The target is a PadR family transcriptional regulator from Actinomycetes. Its binding site spans helices, strands and a loop, and the binder is a nanobody.

Target sequence: MEGGETRGLLSPILLLLIWNRPGHGYDLIDRLADLGVAAVEPGHVYRLLRGLERDQFLVSSWITSRAGPPRRKYEITASGLSDLKASMIRLRHLGRVLDTCVALWEEPRPPDAGPSRSRVVSWQGDSG

Starting nanobody: EVQLVESGGGLVQAGGSLRLSCVASGIKFGLYLTAWYRQPPGNERDWVATIEGDDTAYADSVKGRFTVSRDNAKNTLYLQMNSLEPEDTATYYCWDDLNKIWGQGTLVTVSS

The predicted pose of the binder on its target:
């Protein structure tokens, strides 16, 4: 089962969450769920974090604790912030495109406005 | 039911080596944080080593002598202990951080 589009979005979302507040792996997985990014494989999140650190968008350190083992805390770097800003611009544009597409689908089709268009059986949408 | 079962402890002479295993059932270790702790006789439980993803960290007292690793095909966490010293004598415990579960422990005794 492949989720290329979801995978392309997880890295910027992780950077966003860490920029908002540095965090640990478990904390980040919970915070992804809070954003509605459900069913994320935890191993995938750890691999993305390692990749982001390898690319120097994040740094991490082992934080000691009396209550449990040391945990790896991630913080965003200056280059990570630059990458995040670029990603947020792209995501904003994607959001506008998706909104436009949904709006077009929900509009009544004009009668015979485009004779050269191929006829496609319309799907019934669940929209208010 | 989630269980962690340690094995491989025993009596070994100073300078010797042991390899501890921790087998998980009911969960898969995967890339989640897992750790080794030890409790010397009459003392509190001390952190020894952690593995999360492919990254490892060690207590200063064991760095260079102990190696933590994980075999996901066998769902097993390992602790390779080399150059053992009498101060390494302890009951060694496996810790699963996601579920907050300890194993039962395996005793390591290092004699002079």

Numbering runs sequentially along each chain, without an antibody scheme. The target's helices supply Y26, P42, Y46, R47, R50 and E53; its strands, W62, R71, R72 and Y74; and its loop, P69 and P70. Every structure and outcome here is a computed prediction, untested by experiment. Substitutions are always in the binder and are made on the current lead, initially the starting nanobody.

In trial 1, the binder with L33Y/D97W is predicted to underperform the current lead by far. Originally, L33 in CDR1 rests against target P69 and R71, while D97 in CDR3 touches Y26 and forms a salt bridge with R71. The variant cannot be placed reliably. Added bulk or lost charge could be responsible.

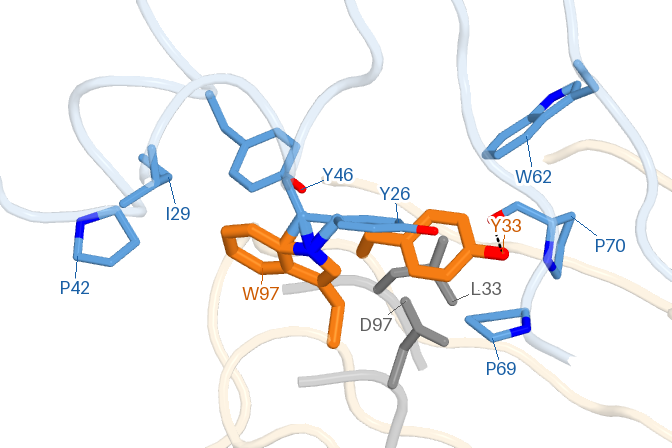
L33Y/D97W near target Y26, P69 and P70, with old side chains gray, new ones orange and target residues blue. The close-ups each come from a single predicted structure, whose polar contacts are dashed; a bond that most other predictions lack is treated as absent in the text.

After A57L in trial 2, the binder shows a predicted gain in affinity. In CDR2, alanine reaches only target W62, whereas leucine also reaches P70, plausibly burying more nonpolar surface between the two rings. This becomes the current lead.

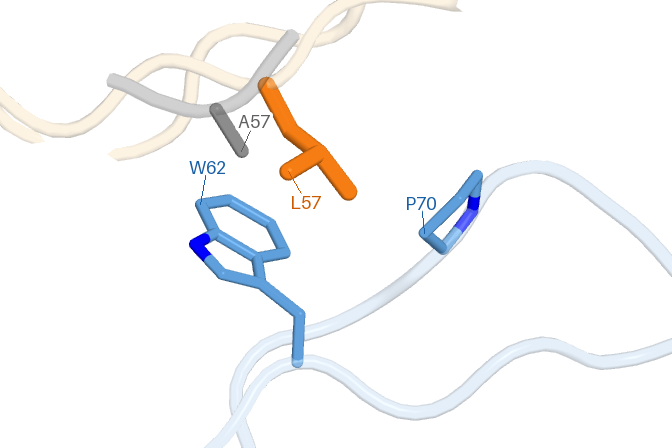
A57L with target W62 and P70.

Trial 3 grafts E52F onto the current lead and greatly loosens its modelled grip. The CDR2 glutamate lies against target Y46 and hydrogen-bonds to it. Phenylalanine cannot make that bond, which may matter, although the model finds no dependable placement to inspect.

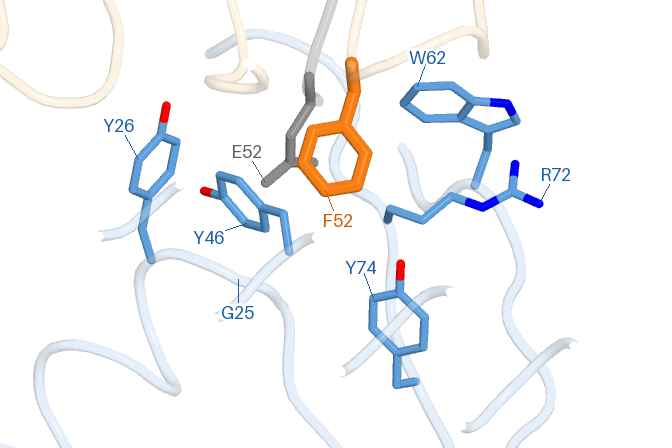
E52F near target Y46, W62, R72 and Y74.

In trial 4, D97Y pushes predicted binding sharply downward. Tyrosine gives up the salt bridge to target R71, and the binder's placement is uncertain. With trial 1, this suggests that a small acid suits this spot better than a large aromatic.

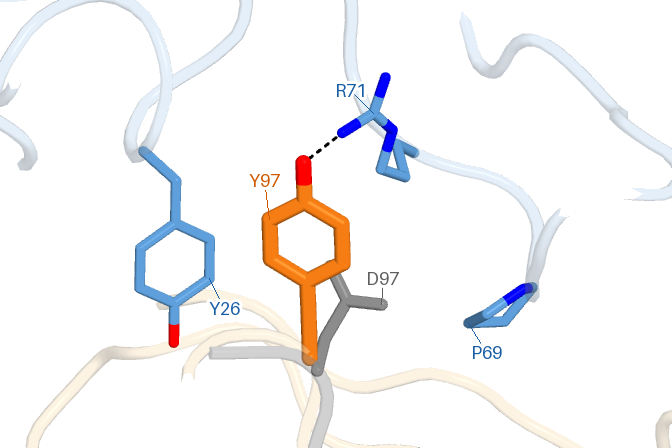
D97Y near target Y26, P69 and R71.

Applied in trial 5, L31D/L33N strongly favors binding in the model. In CDR1, L31 contacts target G43 and Y46, whereas D31 only grazes Y46, R47 and R50. N33 trades leucine's contacts with P69 and R71 for a hydrogen bond to the P70 backbone.

The rest of the interface adjusts too. Binder E52 exchanges its hydrogen bond to Y46 for one to the target's R72 backbone, and binder L98 replaces Y32 against target P42. The backbone bonds and an acid near arginines could all help, but neither substitution can be credited alone. Both join A57L in the current lead.

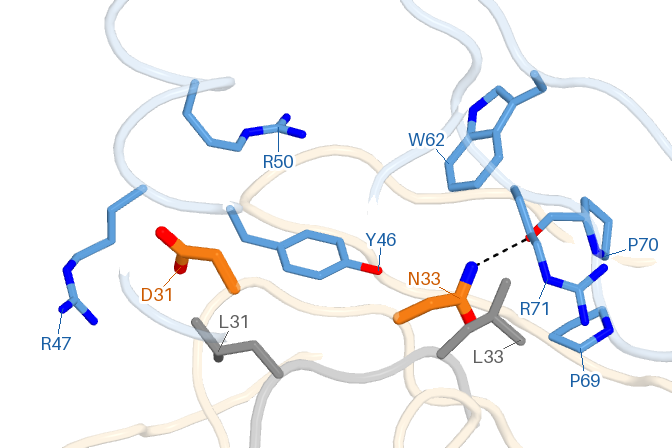
L31D/L33N with target Y46, R47, R50, P69, P70 and R71.

In trial 6, the binder with D31L/E52M is expected to fall far short of the current lead. Leucine lies more fully against target Y46, R47 and R50. Methionine keeps Y46 and R72 and adds Y74, but loses W62 and the R72 backbone bond. Removing acids from beside arginines may cost more than nonpolar contact repays.

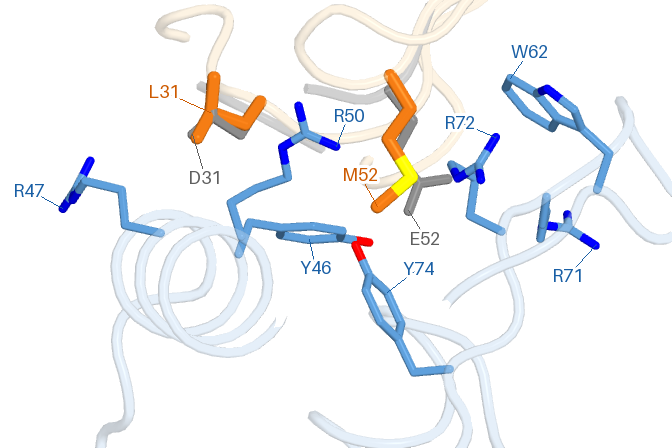
D31L/E52M with target Y46, R47, R50, R72 and Y74.

After D54Q/L57F in trial 7, computed affinity drops steeply. In CDR2, D54 brushes target R50, while glutamine finds no lasting partner. Phenylalanine keeps W62 but misses P70, and binder E52 loses its R72 backbone bond. The larger ring may fit poorly, though its effect is not isolated.

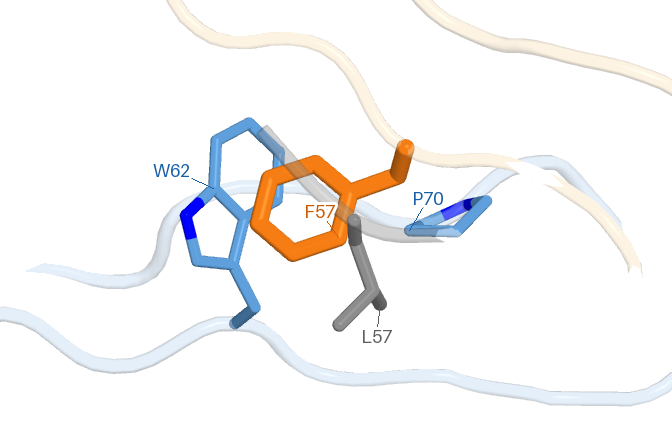
L57F with target W62 and P70.

Grafting on N33L/L57V in trial 8 weakens the predicted grip considerably. Leucine returns to target P69 and R71 without the P70 backbone bond, and the shorter valine reaches only W62. Binder D31 gains a hydrogen bond to the target's G43 backbone, but E52 loses its bond to R72. The surrendered contacts appear to matter more.

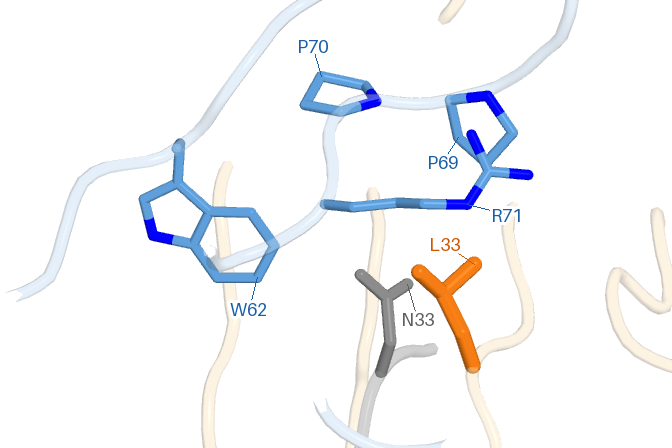
N33L with target W62, P69, P70 and R71.

In trial 9, E52D/D55V sends modelled binding far downward. In the current lead, D55 of CDR2 forms salt bridges with target R50 and R72 and lies against W62. Valine cannot pair with those charges, and aspartate at 52 may be too short to reach the R72 backbone. With no trustworthy placement, both explanations are tentative.

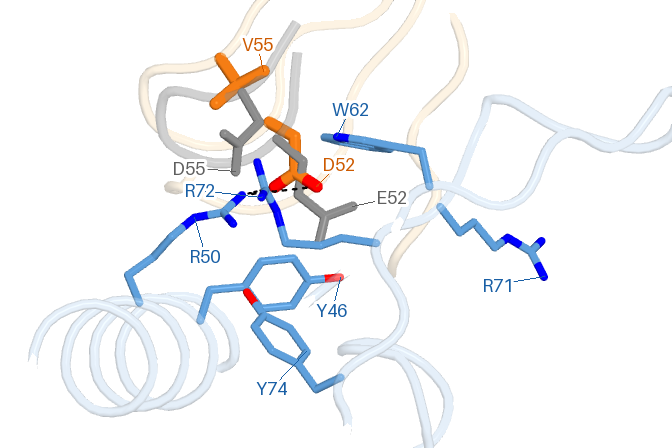
E52D/D55V near target Y46, R50, W62 and R72.

Applied in trial 10, E52F/D55S heavily disfavors predicted binding. Phenylalanine keeps glutamate's neighbors, target Y46, W62 and R72, and adds Y74, but lacks the backbone bond. Serine retains W62 and R72 without the salt bridges. As in trial 3, an aromatic ring seems a poor replacement for binder E52.

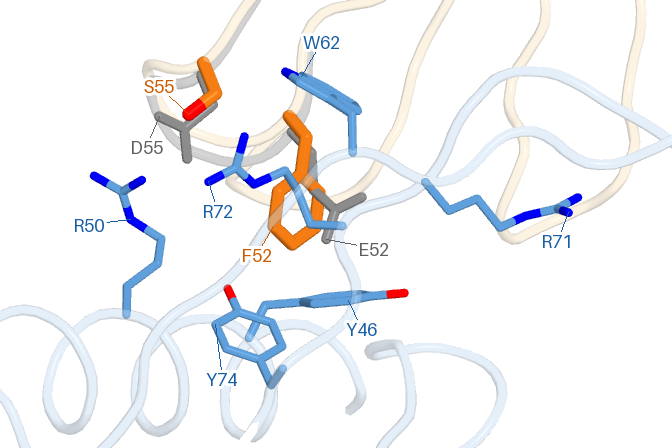
E52F/D55S with target Y46, R50, W62, R72 and Y74.

In trial 11, the binder with D55R is predicted to roughly match the current lead. Aspartate pairs with target R50 and R72 but sits near the like-charged target E53. Arginine reverses this, pairing with E53 while facing the arginines' positive charge; it also hydrogen-bonds to target S60 and keeps W62. This mixed patch apparently accepts either charge. The current lead retains D55.

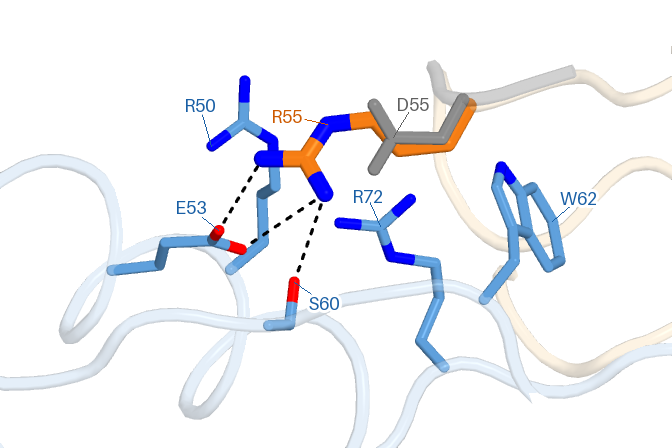
D55R with target R50, E53, S60, W62 and R72.

After T50N in trial 12, the binder shows a computed loss in affinity. This CDR2 position touches target W62 before and after, and asparagine adds a hydrogen bond to the P70 backbone. However, binder E52 loses its R72 backbone bond, so the new bond may come at a neighbor's expense.

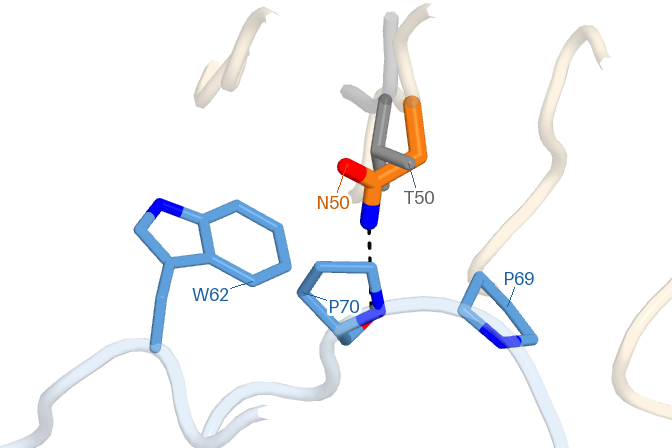
T50N with target W62, P69 and P70.

Trial 13 grafts on A35L/D55N and greatly loosens the expected grip. In CDR1, leucine meets target P69 as alanine does, but binder W47 and W95 lose that proline, suggesting crowding. Asparagine keeps W62 and R72 without the salt bridges. New hydrogen bonds from binder E52 and T56 to target Y74 and W62, respectively, apparently do not compensate.

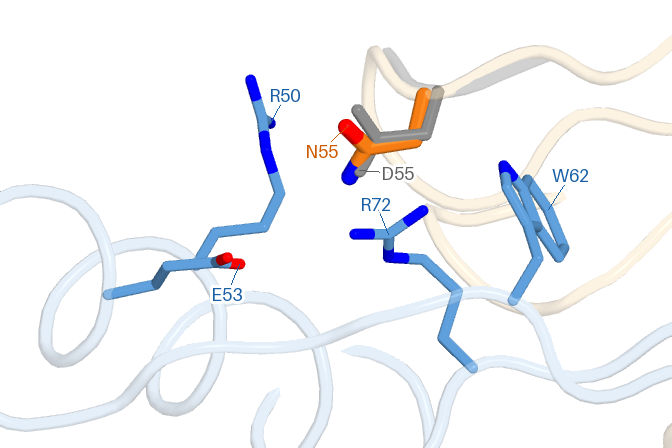
D55N with target R50, E53, W62 and R72.

In trial 14, G53E moves predicted binding downward. The CDR2 glycine hardly reaches target R50, while glutamate lies against it and hydrogen-bonds to Y74. These contacts do not explain the loss; perhaps the binder's loop needs glycine's flexibility.

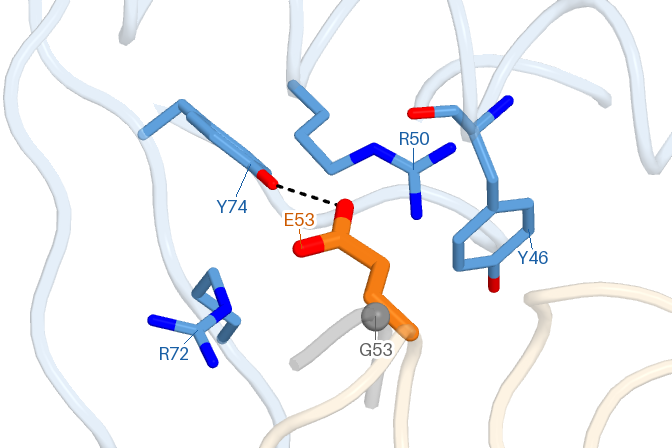
G53E with target R50 and Y74.

Applied in trial 15, D55G/K100T disfavors binding in the model. Glycine loses the salt bridges and only skims target W62 and R72, although binder D54 now pairs with R72. In CDR3, threonine removes lysine's like charge near target R71 but makes no persistent contact. The missing side chain at 55 is a plausible, unproven cause.

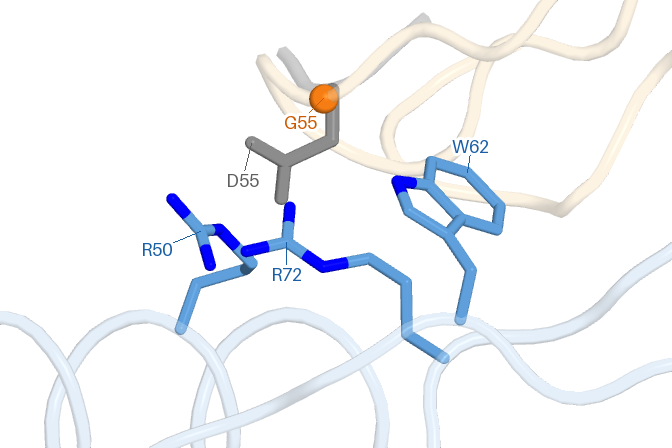
D55G with target R50, W62 and R72.

In trial 16, the binder with D54R/K100Y is predicted to trail the current lead. Where aspartate lightly touches target R50, arginine presses a like charge against it. Tyrosine removes the positive charge near R71 and meets target Y26. Repulsion at 54 may outweigh any benefit at 100.

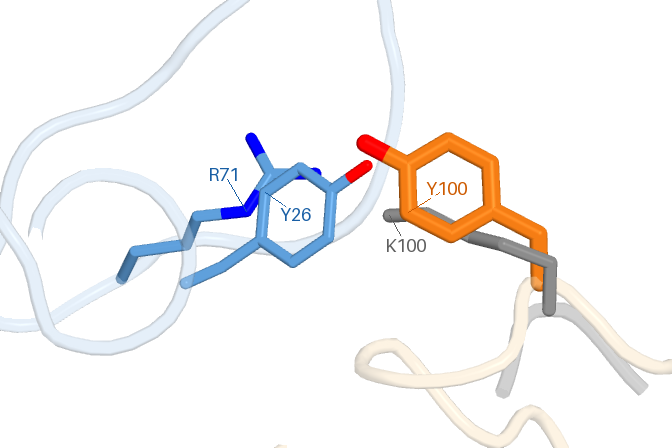
K100Y with target Y26 and R71.

After K100Q in trial 17, modelled affinity is about level with the current lead, which stays in place. Glutamine removes the like charge near target R71 and only grazes Y26 and R71, suggesting that lysine's repulsion costs little.

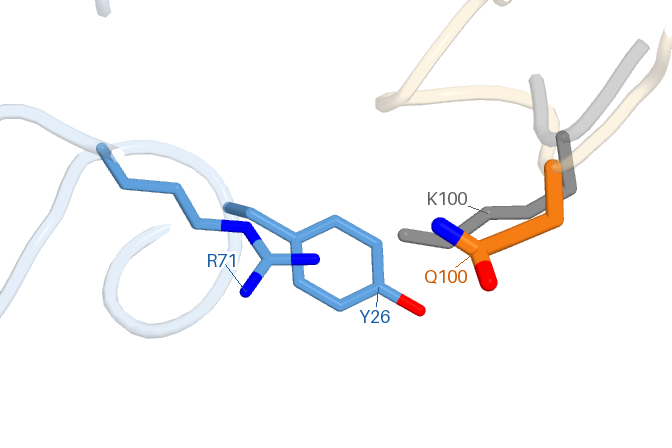
K100Q with target Y26 and R71.

The best design overall carries L31D/L33N/A57L. It is predicted to bind far better than the start, with moderate confidence in its interface.

Final nanobody: EVQLVESGGGLVQAGGSLRLSCVASGIKFGDYNTAWYRQPPGNERDWVATIEGDDTLYADSVKGRFTVSRDNAKNTLYLQMNSLEPEDTATYYCWDDLNKIWGQGTLVTVSS

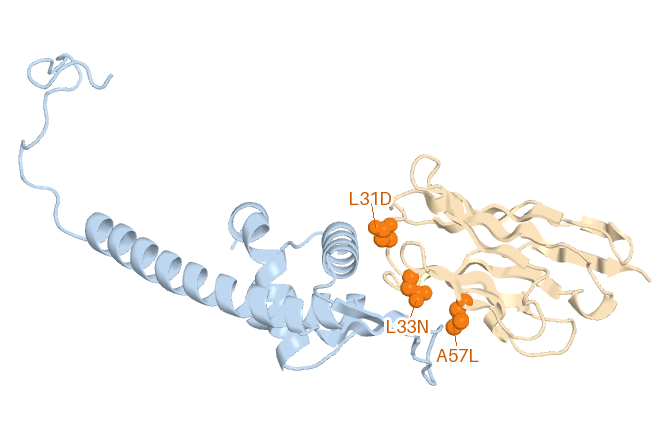
The final complex, target pale blue and binder pale orange, with side chains that differ from the start as orange spheres.

Against this target, the predictions favor nonpolar contact with its rings alongside well-placed polar groups. Leucine at binder position 57 spans target W62 and P70, while binder A35, W47 and W95 gather around target P69. Binder Y32 covers target Y46, and L98 meets Y26 and P42. Glutamate at 52 and asparagine at 33 bond to the target's R72 and P70 backbones, the asparagine being favored together with aspartate at 31. Aspartate at 97 pairs with target R71. Position 55 appears to prefer a charged side chain of either sign, though its neutral replacements appear only alongside other substitutions, and position 100 accepts lysine or glutamine.

The predictions argue against aromatics at binder positions 52 and 97, asparagine at 50 and glutamate at 53. Less certainly, they discourage bulk at 35, arginine at 54, and replacements at 57 that miss target P70. An added contact is most promising when it leaves the existing backbone hydrogen bonds intact.